# Designing a minibinder against DNA polymerase III subunit chi

The target is DNA polymerase III subunit chi from Alphaproteobacteria.

Target sequence: MKVRFYQLTSAPLGKVLPKLLEKIYEQRQRILVLCSNEETVQAFNEGLWTYRPTSFLPHGTSKEGDATNQPIWLSSKVEPLNGATVCVSIEPKKLEELSRFEVVVYLFESSRNAAFISLWQECQNKKIETVFWDQDVEGAWVEKVAAEVG

Starting binder: SKEEKFEKKLKEKLKNMPVSEEAAIEIEELVEKLFGGDEELLIEYYAFAKKAFRKSKLERKKNQ

Every structure and outcome here was a computer prediction, and no binding was tested in the laboratory.

## Helix 3 and the binder's loop

The first mutation was Arg54Gln, in helix 3 of the binder, where the arginine formed a salt bridge with the target's Glu46 and lay against its Trp49. The change was expected to hurt, so the starting sequence remained the working design. The mutant could not be placed reliably on the target. Glutamine is shorter and uncharged, so the likely cost was the salt bridge.

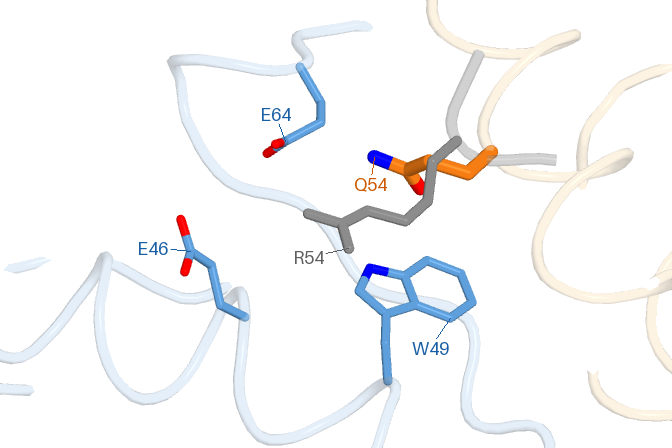
Arg54Gln beside the target's Glu46, Trp49 and Glu64, with the old side chain in gray, the new one in orange and target residues in blue. In every panel, a dashed line is a polar contact in that particular model; the text follows the consensus of the predictions, so the two can differ.

Leu42Phe enlarged a helix 3 side chain that rested on the target's Thr54. This mutation was also expected to hurt, and it was dropped. No dependable binding position emerged. A rigid aromatic ring may have been too bulky for the space that leucine filled beside this target loop.

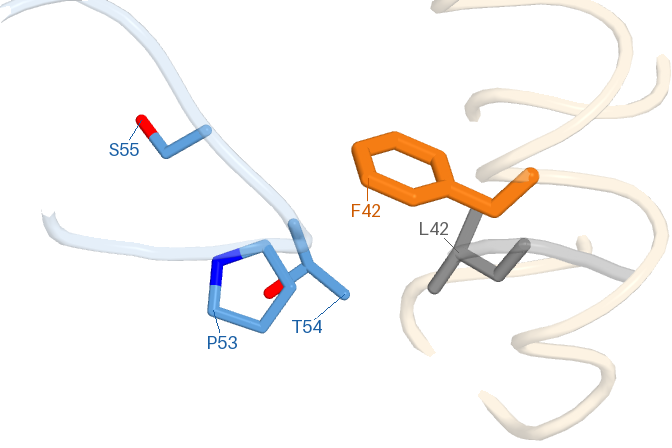
Leu42Phe, overlaid on the earlier design's pose, with the target's Pro53, Thr54 and Ser55.

Lys57Arg exchanged one positive residue for another in helix 3. The lysine touched the target's Gln70 and hydrogen-bonded both to it and to the backbone of His59. The mutation was expected to help greatly, and the mutant became the working design. Arginine kept both hydrogen bonds and also lay against the target's Glu64. Its broad, flat guanidinium group probably bridged these polar partners better, with the nearby acid suiting its charge.

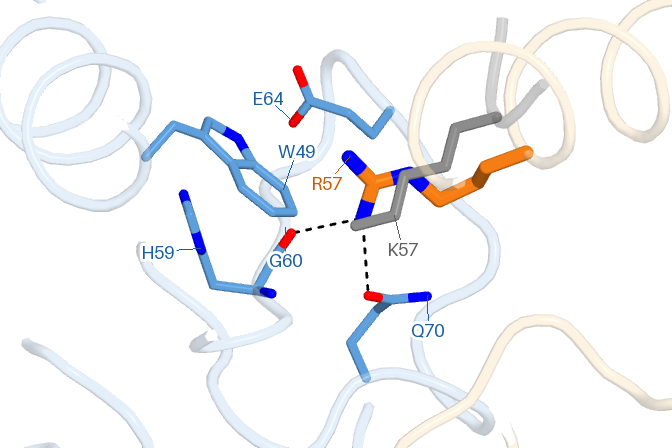
Lys57Arg among the target's Trp49, His59, Gly60, Glu64 and Gln70.

One helical turn further on, the binder's Lys61 hydrogen-bonded to the backbone of the target's Lys63 and leaned on Glu64. Replacing it in Lys61Phe was expected to hurt badly, and lysine stayed. The mutant had no trustworthy placement, perhaps because a stiff, wide ring could not follow this polar target loop as a flexible chain could.

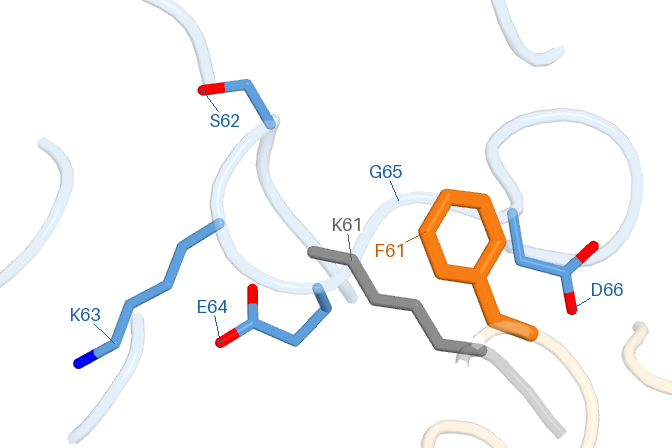
Lys61Phe, superimposed on the earlier design's pose, beside the target's Ser62 to Asp66.

Pro18Ile altered the binder loop leading into helix 2, where the proline only grazed the target's Asn69. A large penalty was expected, and the mutation was set aside. Isoleucine found no lasting partner, and contacts shifted far away. The binder's Leu42 left the target's Thr54, and its Lys50 left Phe56 and moved a backbone hydrogen bond from the target's Pro53 to Arg52. The binder's Phe53 and Arg60 picked up the target's Gln70 and Asp66, respectively. Proline's rigidity may have held the loop in a shape that set the whole binder's position.

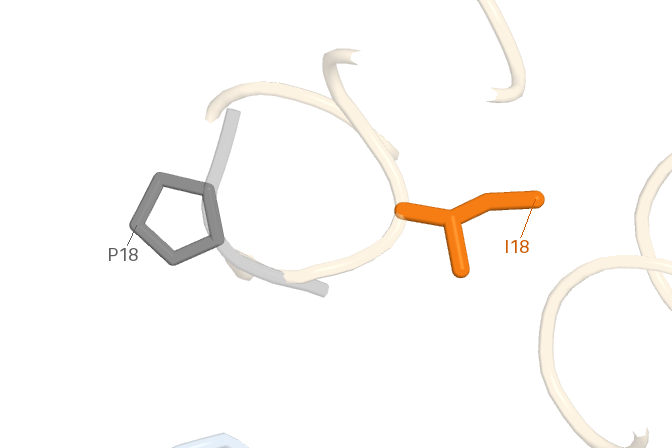
Pro18Ile, with the old binder overlaid on the new pose and no target residue near enough to draw.

Tyr46Leu removed an aromatic ring in helix 3 that spanned the target's Thr54, Ser55 and Phe56. It was expected to hurt severely and was not kept. The prediction gave no reliable arrangement for the complex. Leucine is hydrophobic too, but probably lacked the reach and flat face needed to cover this stretch of loop.

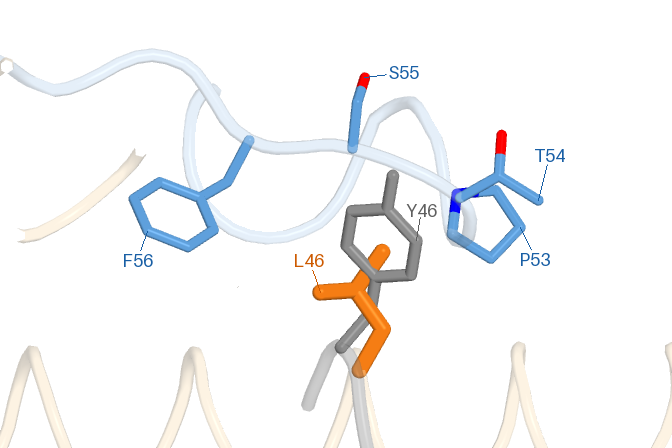
Tyr46Leu against the target's Pro53, Thr54, Ser55 and Phe56.

Lys61Gln put a neutral amide in place of the binder lysine that touched the target's Glu64 and bonded to the Lys63 backbone. This mutant was expected to hurt binding, leaving the working design unchanged. Glutamine merely brushed the target's Lys63, Glu64 and Gly65. It seemed to give up lysine's interactions without establishing firm ones of its own.

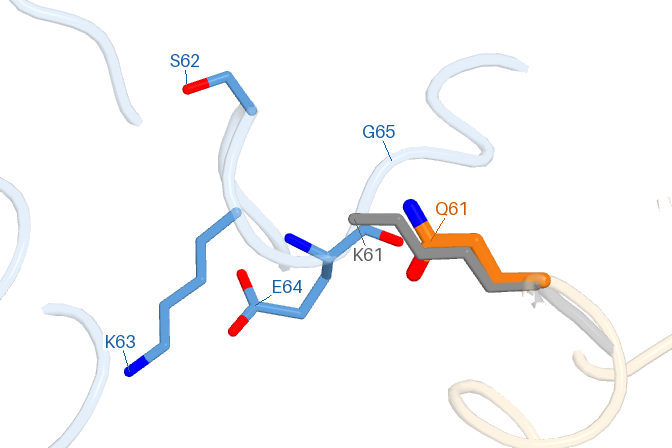
Lys61Gln next to the target's Ser62, Lys63, Glu64 and Gly65.

Arg57Asn shortened the binder side chain that bonded to the target's His59 backbone and Gln70 and rested on Glu64. The substitution was expected to hurt, so arginine was retained. Asparagine made neither hydrogen bond and only skimmed Glu64 and Gln70. Since lysine and arginine had both made those bonds, the position apparently needed a donor on a long side chain.

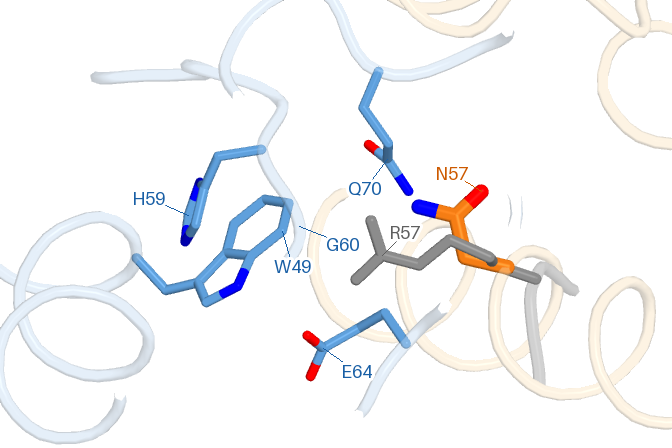
Arg57Asn with the target's Trp49, His59, Gly60, Glu64 and Gln70.

## The start of helix 2

The binder's Glu21 sat against the target's Tyr25 and Pro71 and formed a salt bridge with its Arg30. Glu21Trp was expected to hurt and was discarded. Tryptophan spread across the target's Tyr25, Arg28, Gln29, Arg30 and Pro71, but the salt bridge was gone. The wider coverage probably counted for little because it put a largely nonpolar ring among polar and charged side chains.

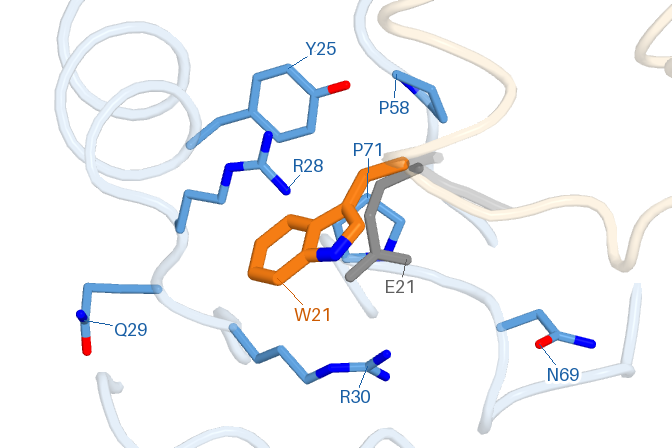
Glu21Trp near the target's Tyr25, Arg28, Gln29, Arg30 and Pro71.

Glu21Gln kept the shape of that same glutamate while removing the charge that paired with the target's Arg30. This change was expected to help, and it joined Lys57Arg in the working design. Glutamine stayed against the target's Tyr25 and Pro71 and added a hydrogen bond to the Tyr25 backbone. The backbone of the binder's Val19 also regained a bond to the target's Gln70, seen in the starting design. An amide can donate a hydrogen bond where a carboxylate cannot, which apparently outweighed the salt bridge.

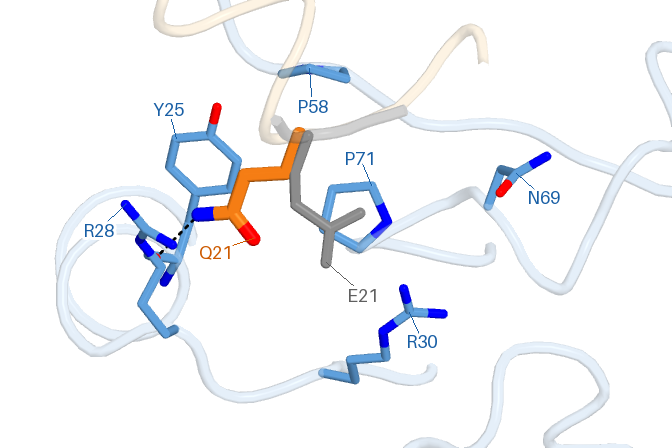
Glu21Gln near the target's Tyr25, Arg28, Arg30 and Pro71.

Gln21Ile replaced that amide, with its bond to the target's Tyr25 backbone, by a branched hydrocarbon. The mutation was expected to do serious harm, and glutamine remained. Isoleucine touched the same target residues as tryptophan had, without the hydrogen bond. The binder's Val19 switched its bond from the target's Gln70 to Asn69, and its Ile25 settled against the target's Tyr25 and Arg28. Meanwhile, binder Ser20 and Lys50 lost touch with target Asn69 and Phe56, respectively. Nonpolar contact again seemed a poor substitute for a polar anchor.

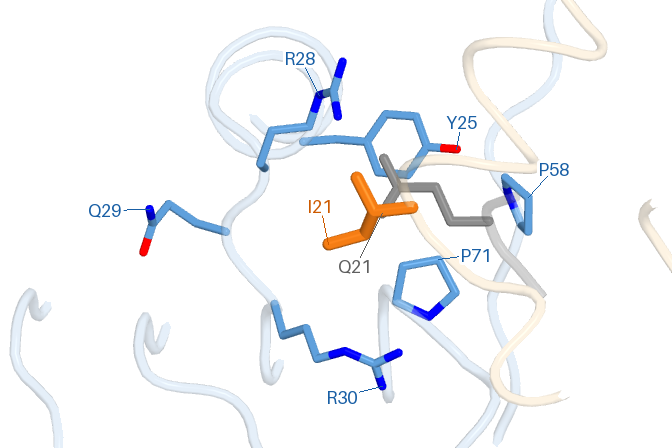
Gln21Ile with the target's Tyr25, Arg28, Gln29, Arg30 and Pro71.

## Across helices 2 and 3

In the working design, the binder's Lys61 touched the target's Glu64 and bonded to the backbone of Ser62 and Lys63. Lys61Met was expected to help, and the mutation was carried forward. Methionine gave up those contacts and lay along the target's Gly65 and Asp66 instead. A slender, flexible, nonpolar chain may have fitted over the exposed backbone at the glycine, where phenylalanine was too rigid and glutamine too polar to settle.

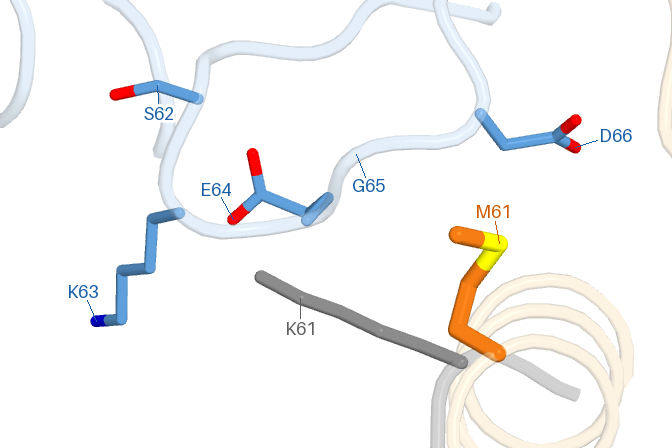
Lys61Met along the target's Ser62, Lys63, Glu64, Gly65 and Asp66.

Glu28Gln neutralized a helix 2 residue that rested on the target's Phe56. The expectation was that it would hurt, and it was not adopted. Glutamine made only glancing contact with the target's Thr54 and Phe56. The binder's Lys50 gained a bond to the target's Pro53 backbone, while its Val19 lost the bond to Gln70. The charge may have mattered, although the glutamate had no salt bridge with the target to explain why.

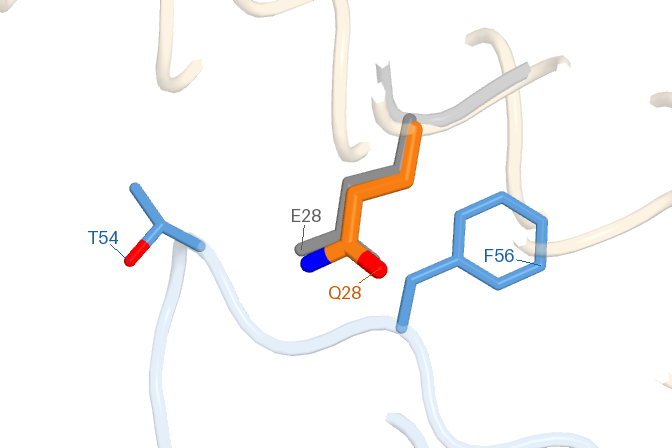
Glu28Gln beside the target's Thr54 and Phe56.

Gln21Gly stripped away the binder side chain that lay on the target's Tyr25 and Pro71 and bonded to the Tyr25 backbone. It was expected to hurt, so the working design stood. Glycine scarcely reached either residue. The binder's Ala24 and Ile25 gained contact with the target's Tyr25, as did its Glu22 with Arg28, but the Val19 hydrogen bond went, and binder Lys50 and Arg57 no longer rested on target Phe56 and Gln70. Losing the anchor probably let the binder shift, and glycine may also have loosened the helix.

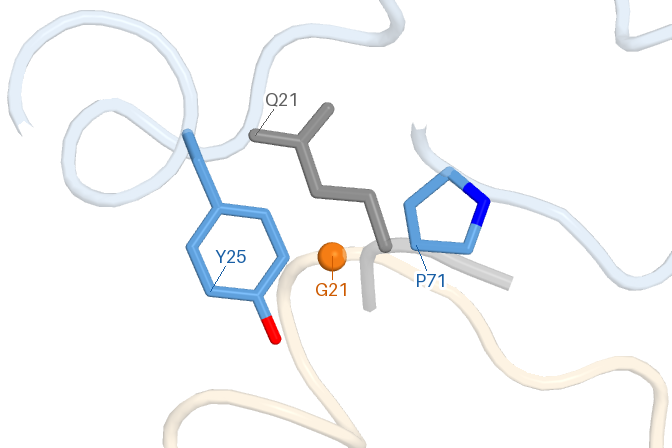
Gln21Gly, with the old binder superimposed on the new pose, near the target's Tyr25 and Pro71.

The binder's Lys50, in helix 3, ran alongside the target's Trp49 and Phe56 and hydrogen-bonded to the backbone of Trp49 and Ser55. Lys50Met was expected to hurt a great deal and was rejected. No convincing binding position was found. Methionine can imitate lysine's hydrocarbon stem but not its amino tip, so the bonds to the target's backbone were probably the important loss.

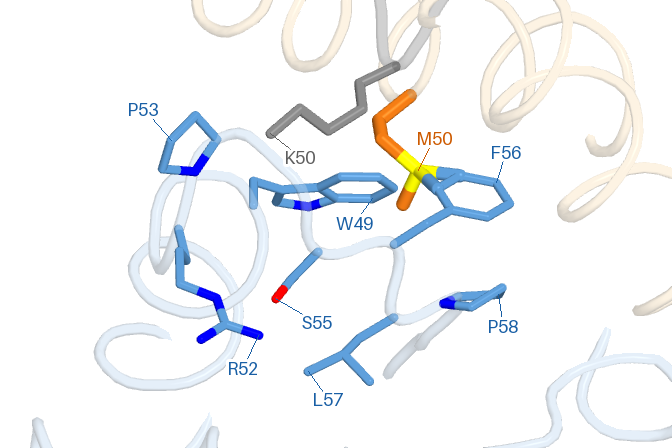
Lys50Met among the target's Trp49, Arg52, Pro53, Ser55 and Phe56.

## The middle of helix 2

Ile25Asp introduced an acid where the binder's isoleucine made only faint contact with the target's Tyr25 and Arg28. This mutation was expected to hurt, and isoleucine was kept. The aspartate did form a salt bridge with the target's Arg28, which the binder's Gln21 now touched too. An ion pair at the edge of an interface often gains little in water, and it may not have repaid aspartate's poor fit to a helix.

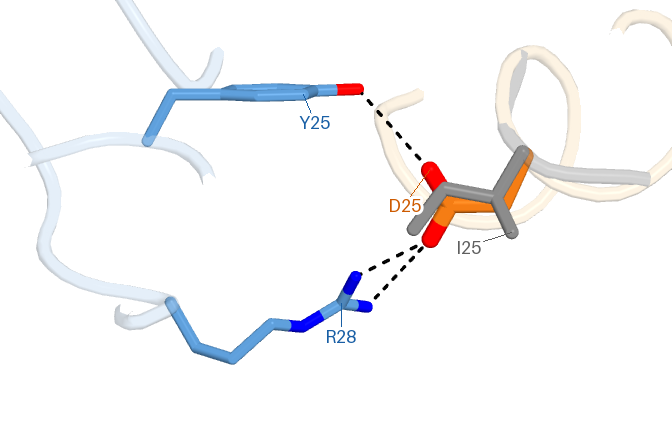
Ile25Asp facing the target's Tyr25 and Arg28.

Glu28Met offered the target's Phe56 a nonpolar neighbor in place of the binder glutamate lying against it. The mutant was expected to hurt binding substantially and went no further. Methionine still rested on Phe56, so the contacts did not explain the result. Together with Glu28Gln, it suggested that the negative charge was useful here.

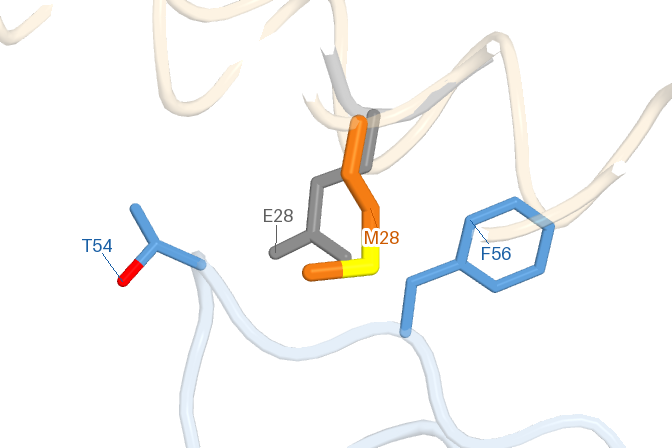
Glu28Met next to the target's Thr54 and Phe56.

The binder's Ile27 also touched the target's Phe56. Ile27Lys was expected to hurt heavily, and the working design was left alone. The mutant's position on the target was uncertain. Lysine probably brought a charge into a sheltered hydrophobic spot, disturbing either the contact with the ring or the binder's own core.

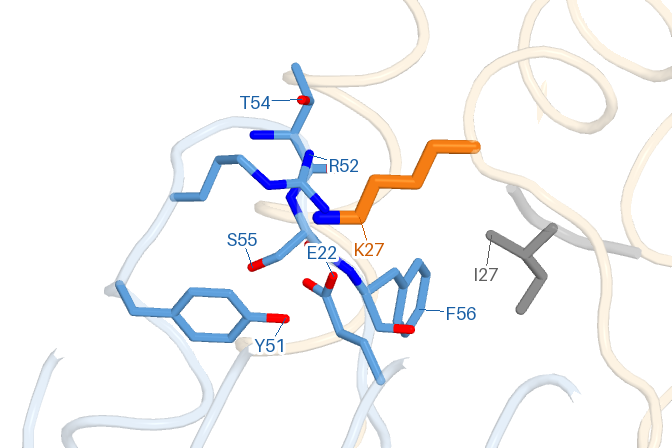
Ile27Lys, overlaid on the earlier design's pose, with the target's Glu22, Tyr51, Arg52, Thr54, Ser55 and Phe56.

Ala24Trp put the largest side chain where the binder's alanine nestled against the target's Phe56 and Pro58. It was expected to be very damaging and was not retained. No credible bound arrangement was predicted. Helix 2 likely approached the target so closely here that an indole ring had no room.

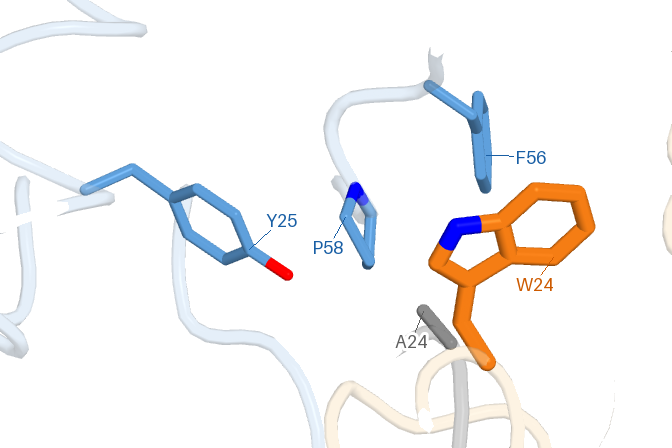
Ala24Trp against the target's Tyr25, Phe56 and Pro58.

## The resulting interface and what chi wants

The best design carried Glu21Gln, Lys57Arg and Lys61Met. It was expected to bind far better than the starting design, and its interface was predicted with confidence.

Final binder: SKEEKFEKKLKEKLKNMPVSQEAAIEIEELVEKLFGGDEELLIEYYAFAKKAFRKSRLERMKNQ

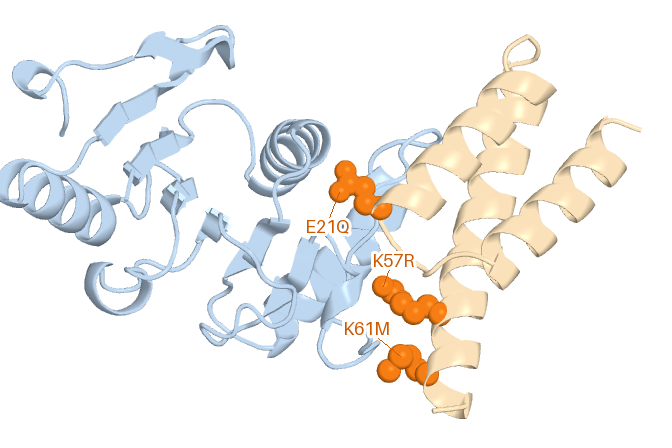
The whole final complex, with the target in pale blue, the binder in pale orange and the side chains that differ from the start as orange spheres.

The predictions favored a close fit around the target's Phe56 and Trp49. On the binder, that meant a small Ala24, a hydrophobic Ile27, Leu42 against the target's Thr54 and an aromatic Tyr46 across the same loop. The binder's Ile43 and Phe53 also contributed contacts but were never varied. Glu28 was preferred to both neutral replacements, and Pro18 seemed to matter for loop shape.

Around that center, the predictions favored long polar side chains, several of them bonding to the target's backbone. The binder's Gln21 reached the backbone of target Tyr25, its Lys50 that of Trp49 and Ser55, and its Arg57 that of His59, along with Gln70. The binder's Arg54 supplied a positive partner for the target's Glu46, while a flexible, nonpolar Met61 suited the target's Gly65 and Asp66.

The predictions argued against aromatic bulk at binder positions 24, 42 and 61, nonpolar replacements at 21, 28 and 50, shorter neutral side chains at 54 and 57, lysine at 27 and aspartate at 25. They favored well-placed hydrogen bonds and a snug fit over simply adding contact area or salt bridges.